# Substitutions in an antibody Fv against archaeal Rpo6

The target was Rpo6, a small subunit of the archaeal DNA-directed RNA polymerase. The modelled site spanned a helical face, neighbouring loops and an exposed strand edge, with charged residues bordering a hydrophobic centre.

Target sequence: MKIGPPWLTRFERARIIGIRALQISLGAPVLIQVSEELSDPITIAEKELELGLLPIIVVRWTPEGKIQEIPIKYLKLRPQL

Starting Fv: VH: QVQLVQSGAEVKKPGSSVKVSCKASGGTFSNLAISWVRQAPGQGLEWMGWIIPSVGDTNYAQKFQGRVIITADESSNTAYMELNSLKSEDTAVYYCAKDFYPREGPSGISLPGYFGIWGQGTMVTVSS VL: DIVLTQTPLSLPVSLGDQASISCRSSQSLLLDPDNTALHWYLQKPGQSPKLLIYKASNRFSGVPDRFSGSGSGTDFTLKISRVEAEDLGVYFCSQNFNLFTVTFGAGTKLELK

This is the structural model for those sequences.
């Protein structure tokens, strides 16, 4: 059973980046090498997501009450064109 | 209804290793994390690490990094925790716990660490 | 690591009393307005811990409504409106704010006077 598109929606992506950036800004360990060019928490979070490093699970549901738990590593980062 | 059933108590000598199993019955692990948590006698709870069985991702508490290996076998619905180089202070009850995701939230982003279902615990005693 | 400080460590009560247990975090646990990474567990003597409250204020399935959780950011409270014998045991708070670590408070033992 599959709920929603096979990619990470823009809303899901924004929430993941927001949550991860907040964690990083409060001192959570980062998963990538930082530098002066790559030190902003939002940019770090975007890179971690793009590299498939985040152990985050998206949960989707239907009005009928069906629920799917999807590791974000199973979702494409961009819609197919 | 999923239940977690753990392997039996073990007595070990210092320097040896132990491998505790945790089997899901009445269902499957799902895509959510399985954690290992231990409790020394008379002490509090200490998180050791988690695994997301479907993708194989693990993370270990810094205290146990290098001594703990957490694995899962989806085909048998079983997770394992191996602790190496045992010391007397490793005497504890070892629990596995499976995450749940609360259905009442907005569209869901789940992080590991919602321990909804716990195994019965496995006593590991390390003595000379 | 995020430190959780529970007070009191021991809470003697009589059955029927209201009980209040505090958990203070070394940093904010608020991920977004509907997502606070603070949870409460009860461990009865000789048993595994059981989830009571998740995301600071939501009762887990099967938990009686005499249990309530509240708090914001760094300061959290678990209340039991009328203590029953089955409520005795050790209460732990936990946090999963970061992707990498889970930590627990030291526990609060709820026991009869």

Antibody residues carry H: (heavy) or L: (light) and are numbered sequentially along each chain; target residues have no prefix. All structures and outcomes here were predicted computationally, and none was verified by experiment. Each mutant was built on and compared with the reference, the best design up to that point.

## 1. H:N31W, H:S107L

Relative to the starting Fv, H:N31W with H:S107L was likely very detrimental to binding. H:Asn31 had hydrogen-bonded to the Glu69 backbone; tryptophan reached Tyr74 but gave up that bond. H:Leu107 touched Phe11 and lost the serine's backbone hydrogen bond to Arg15. The added hydrophobic contact apparently did not repay the polar losses.

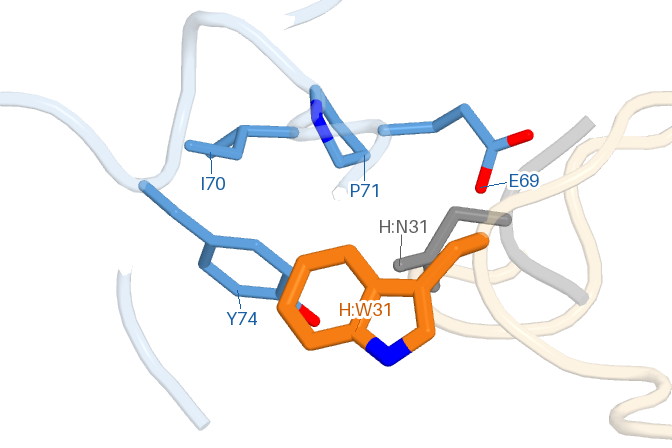
H:N31W beside Glu69, Pro71 and Tyr74, with the old side chain gray, the new one orange and target residues blue. These views use one predicted model apiece and draw its polar contacts as dashes; some don't hold up in repeat predictions, and the text doesn't count them.

## 2. H:L32I, H:D57L, H:Y101G, L:F100Q

Against the reference, H:L32I, H:D57L, H:Y101G and L:F100Q were predicted to leave a much poorer binder. H:Leu57 touched Pro55 but could not replace the aspartate's salt bridge to Lys73. H:Ile32 lost Ile57, H:Gly101 lost Val59, and L:Gln100 kept Leu31 without the phenylalanine's contacts to Arg20 and Pro29. H:Asn31 also released Glu69.

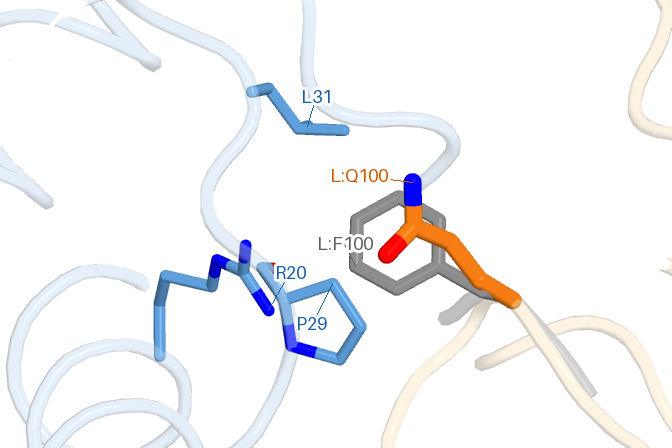
L:F100Q with Arg20, Pro29 and Leu31.

## 3. H:G108K, H:L111V

With H:G108K and H:L111V, the complex was expected to form less readily. H:Lys108 preserved the backbone hydrogen bond to Val59 and added contact with Trp61. The shorter H:Val111 scarcely reached Ile56, and L:Phe100 lost Pro29, so thinner hydrophobic packing may have contributed.

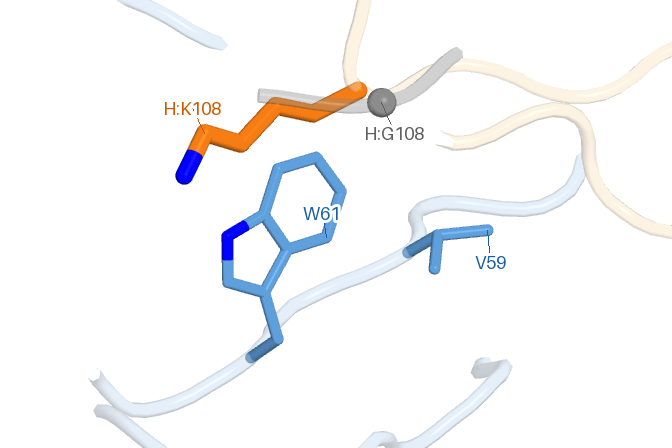
H:G108K near Val59 and Trp61.

## 4. H:V55T, L:F97Y

H:V55T with L:F97Y was likely beneficial for binding, and this mutant became the reference. Threonine, a polar counterpart of valine, kept Pro71 and Tyr74 and added Lys73. L:Tyr97 retained Gln23 and Leu26 but lost Leu22. Elsewhere, H:Glu104 gained a salt bridge to Arg15 and L:Leu31 met Gln23, so some benefit may have been indirect.

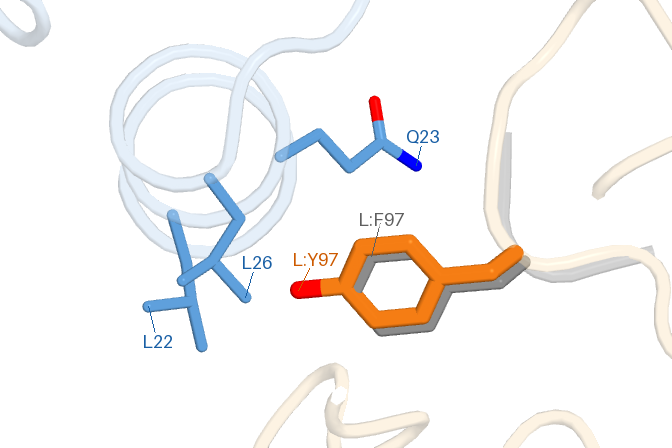
L:F97Y alongside Leu22, Gln23 and Leu26.

## 5. H:S30G, H:G108T

H:S30G with H:G108T was predicted to give a poorer binder. H:Gly30, like the serine, only grazed Glu69. H:Thr108 kept the backbone bond to Val59 and also packed against it. These contacts did not explain the decline.

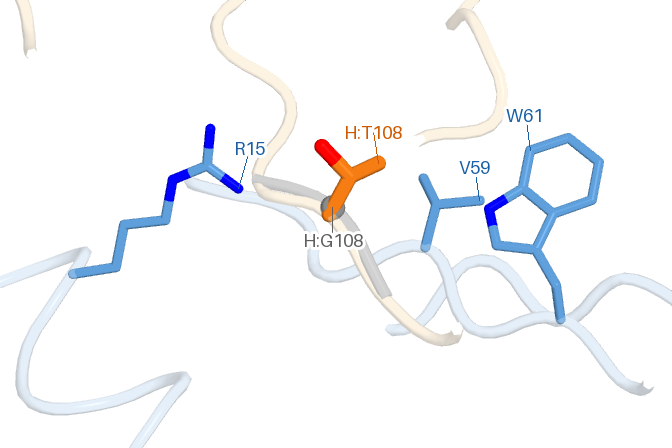
H:G108T with Arg15, Val59 and Trp61.

## 6. H:R103L, H:G108T

After H:R103L and H:G108T, the complex was expected to form less readily. In the reference, H:Arg103 lay against Trp61 and hydrogen-bonded to the Thr62 backbone; leucine contacted Ile67 instead. H:Thr108 reached Trp61, but the H:Glu104 salt bridge and the backbone bond between H:Pro106 and Trp61 disappeared, suggesting that CDR-H3 had shifted unfavorably.

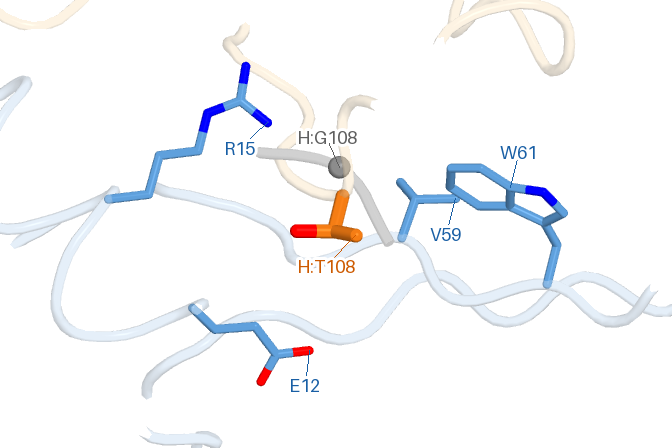
H:G108T among Glu12, Arg15, Val59 and Trp61.

## 7. H:N31H, H:L32G, H:D57Q, L:Y97S

Together, H:N31H, H:L32G, H:D57Q and L:Y97S were likely detrimental to binding. Histidine touched Glu69 without the asparagine's hydrogen bonds, glycine gave up Ile57, and neutral glutamine traded the Lys73 salt bridge for contact with Pro55. L:Ser97 kept its backbone bond to Gln23 but lacked a ring to cover Gln23 and Leu26. Any of these losses could have mattered.

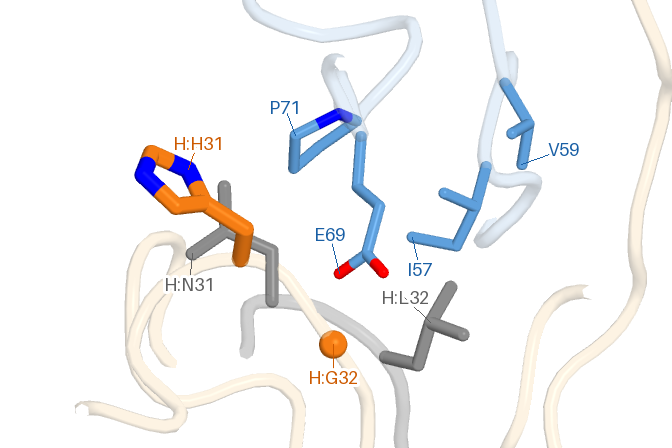
H:N31H and H:L32G near Ile57, Val59, Glu69 and Pro71.

## 8. H:E104M, H:P106E, L:D32Y, L:Y97G

H:E104M, H:P106E, L:D32Y and L:Y97G were predicted to weaken the binder. Both carboxylates paired with Arg15 were removed, and the packing of L:Tyr32 against Arg15 and Ile19 probably did not compensate. H:Glu106 lost the proline's backbone bond to Trp61, while L:Gly97 retained only the backbone bond to Gln23.

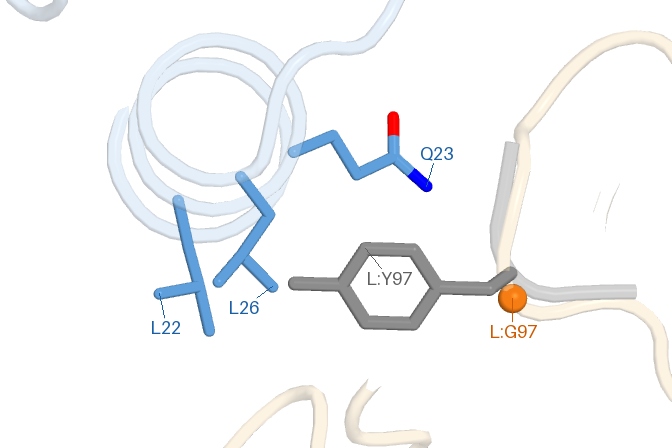
L:Y97G beside Leu22, Gln23 and Leu26.

## 9. H:S107R, L:L30Y, L:L31H, L:L99K

With H:S107R, L:L30Y, L:L31H and L:L99K, the complex was expected to form far less readily. The mutant could not be placed reliably, so its contacts were unknown. In the reference, H:Ser107 had hydrogen-bonded to Glu12, L:Leu30 had grazed Leu22, L:Leu31 had covered Ile19 and Gln23, and L:Leu99 had sat against Arg20, Pro55 and Ile56. Lysine plausibly suited that hydrophobic, arginine-bordered patch poorly, though its effect was not isolated.

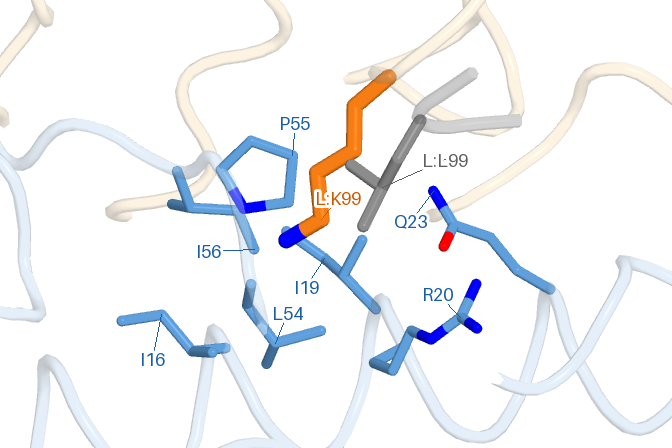
L:L99K laid onto the reference pose, with Ile16, Ile19, Arg20, Pro55 and Ile56.

## 10. H:N31I, H:G105S

H:N31I with H:G105S was likely very detrimental to binding. Isoleucine packed against Ile57, Glu69 and Pro71 but made neither of the asparagine's hydrogen bonds. H:Ser105 remained at the fringe of Trp61, while CDR-H3 lost its Arg15 salt bridge, Trp61 backbone bond and Arg60 contact. Extra packing again seemed a poor exchange for polar interactions.

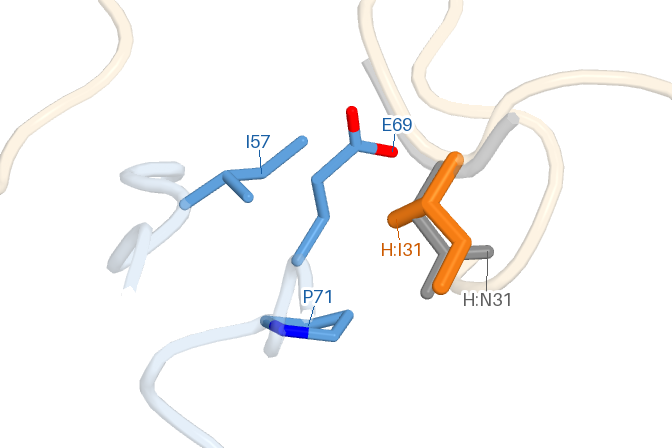
H:N31I with Ile57, Glu69 and Pro71.

## 11. H:P102D, H:G108T, H:Y114L, L:D34G

H:P102D, H:G108T, H:Y114L and L:D34G were predicted to make a better binder, and all four entered the reference. H:Thr108 kept the Val59 backbone bond and packed against both Val59 and Trp61, while H:Pro112 gained Pro55. The other three positions had little or no target contact before or after. Since H:G108T had also appeared in two poorer mutants, its companions may have helped by altering loop shape.

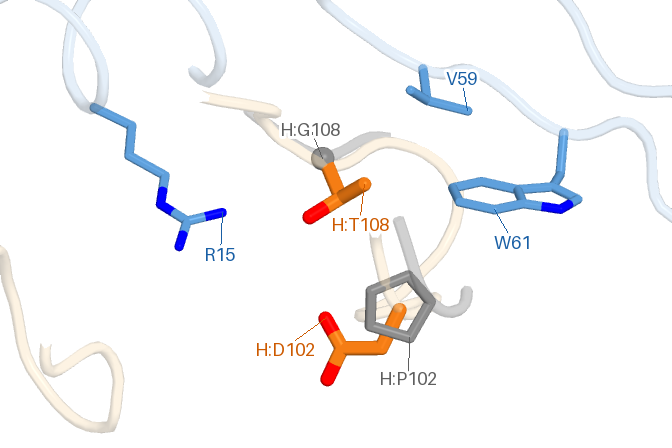
H:G108T and H:P102D near Arg15, Val59 and Trp61.

## 12. H:S30G, H:R103L

With H:S30G and H:R103L, the complex was expected to form about as readily, and the reference stood. Glycine removed a hydrogen bond that H:Ser30 had by then formed with Glu69, while leucine preserved the arginine's Trp61 packing. The backbone bond to Trp61 passed from H:Pro106 to H:Gly105. Gains and losses apparently balanced.

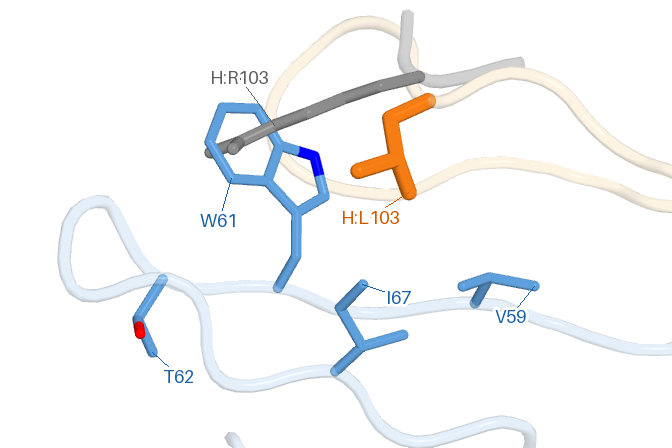
H:R103L among Val59, Trp61, Thr62 and Ile67.

## 13. H:S54V, H:S110M

H:S54V with H:S110M was likely about neutral for binding and was not retained. Their backbone bonds, to Tyr74 and Ile57 respectively, survived. Valine added packing against Pro71, and methionine against Ile57 and Val59. However, neighbouring CDR-H3 residues lost Val59, Ile56 and Pro55, perhaps cancelling the gain.

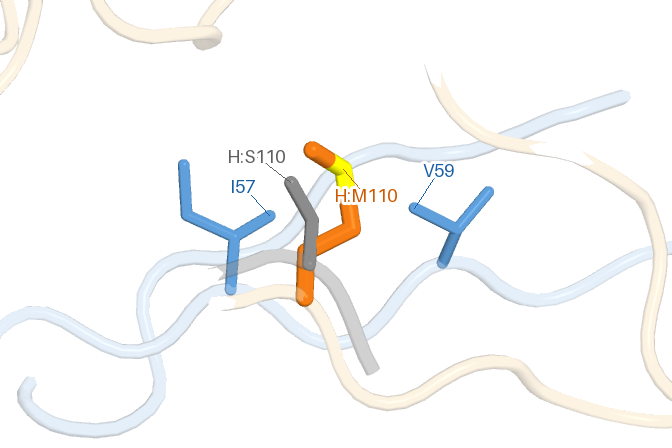
H:S110M beside Ile57 and Val59.

## 14. H:R103L, H:G105R

H:R103L with H:G105R was predicted to yield a better binder, which became the reference. H:Leu103 stayed against Trp61, and H:Arg105 packed there too, where glycine had hardly reached. H:Glu104 gained a backbone bond to Trp61 as H:Tyr101, H:Pro106 and H:Thr108 let go of it. Arginine's long, cationic side chain can suit an indole ring, although neither substitution was tested alone.

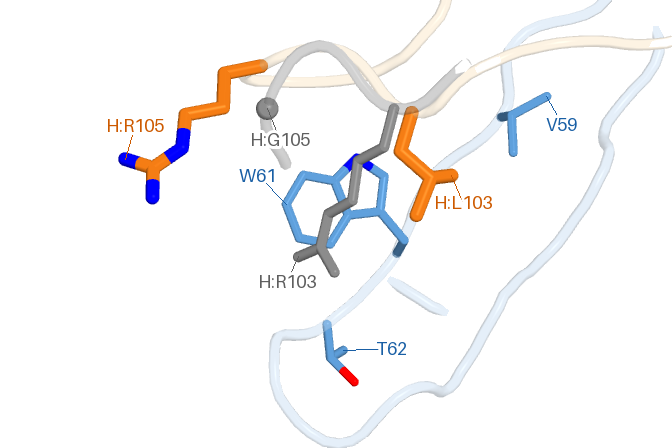
H:R103L and H:G105R with Val59, Trp61 and Thr62.

## 15. H:S30D, H:Y101N, H:L103G, L:L30N

After H:S30D, H:Y101N, H:L103G and L:L30N, the complex was expected to form far less readily. H:Asn101 preserved the tyrosine's Val59 contact and Glu69 hydrogen bond but no longer packed against Glu69, and H:Gly103 lost Trp61. Position 30 of each chain stayed peripheral. H:Glu104 lost its bonds to Arg15 and Trp61, and H:Asn31 one bond to Glu69, suggesting that the disturbance spread.

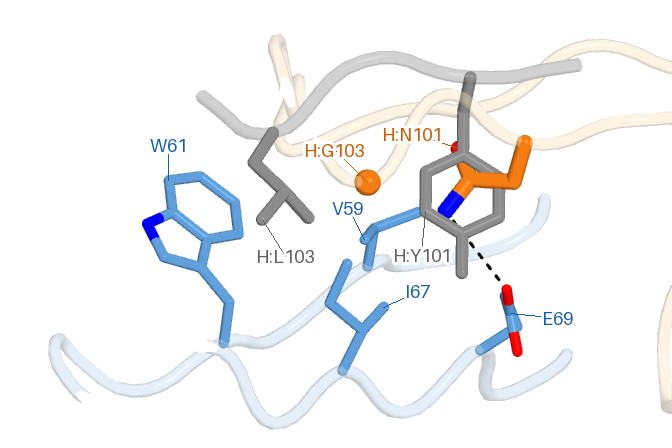
H:Y101N and H:L103G near Val59, Trp61, Ile67 and Glu69.

## The resulting design

Mutant 14 was the best overall, with a confidently modelled interface and far better predicted binding than the start. It carried H:V55T, H:P102D, H:R103L, H:G105R, H:G108T, H:Y114L, L:D34G and L:F97Y.

Final Fv: VH: QVQLVQSGAEVKKPGSSVKVSCKASGGTFSNLAISWVRQAPGQGLEWMGWIIPSTGDTNYAQKFQGRVIITADESSNTAYMELNSLKSEDTAVYYCAKDFYDLERPSTISLPGLFGIWGQGTMVTVSS VL: DIVLTQTPLSLPVSLGDQASISCRSSQSLLLDPGNTALHWYLQKPGQSPKLLIYKASNRFSGVPDRFSGSGSGTDFTLKISRVEAEDLGVYFCSQNYNLFTVTFGAGTKLELK

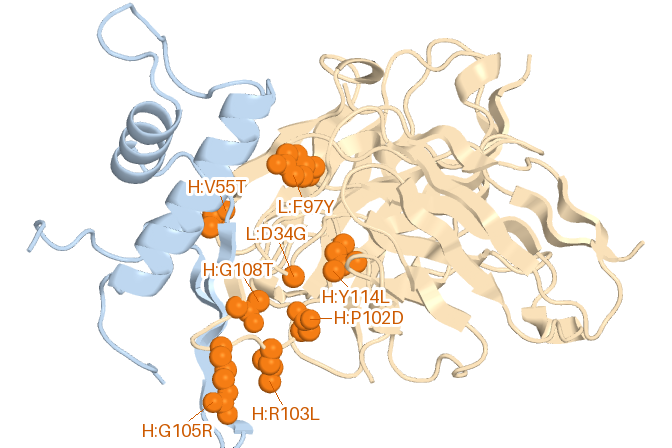
The final complex, with Rpo6 pale blue, the Fv pale orange and side chains differing from the start as orange spheres.

## What Rpo6 wants from a binder

Because substitutions always came in groups, preferences at single positions remained inferences. The predictions favored a CDR-H3 whose backbone at H:108 and H:110 paired with Val59 and Ile57, bonds that tolerated different side chains. They also favored substantial side chains against Trp61, here H:Leu103 and H:Arg105.

Hydrophobic contact came from H:Leu32, H:Trp50, H:Ile52, L:Leu99 and L:Phe100 around Pro55 to Ile57, and from H:Ile109, L:Leu31 and an aromatic ring at L:97 along the helix. The favored polar partners were asparagine at H:31 for Glu69, threonine at H:55 and aspartate at H:57 for Lys73, and acids at H:104 and L:32 for Arg15.

The predictions disfavored combinations that replaced H:Asn31, broke those salt bridges, removed the ring at L:97 or L:100, enlarged H:Ser107 or put lysine at L:99.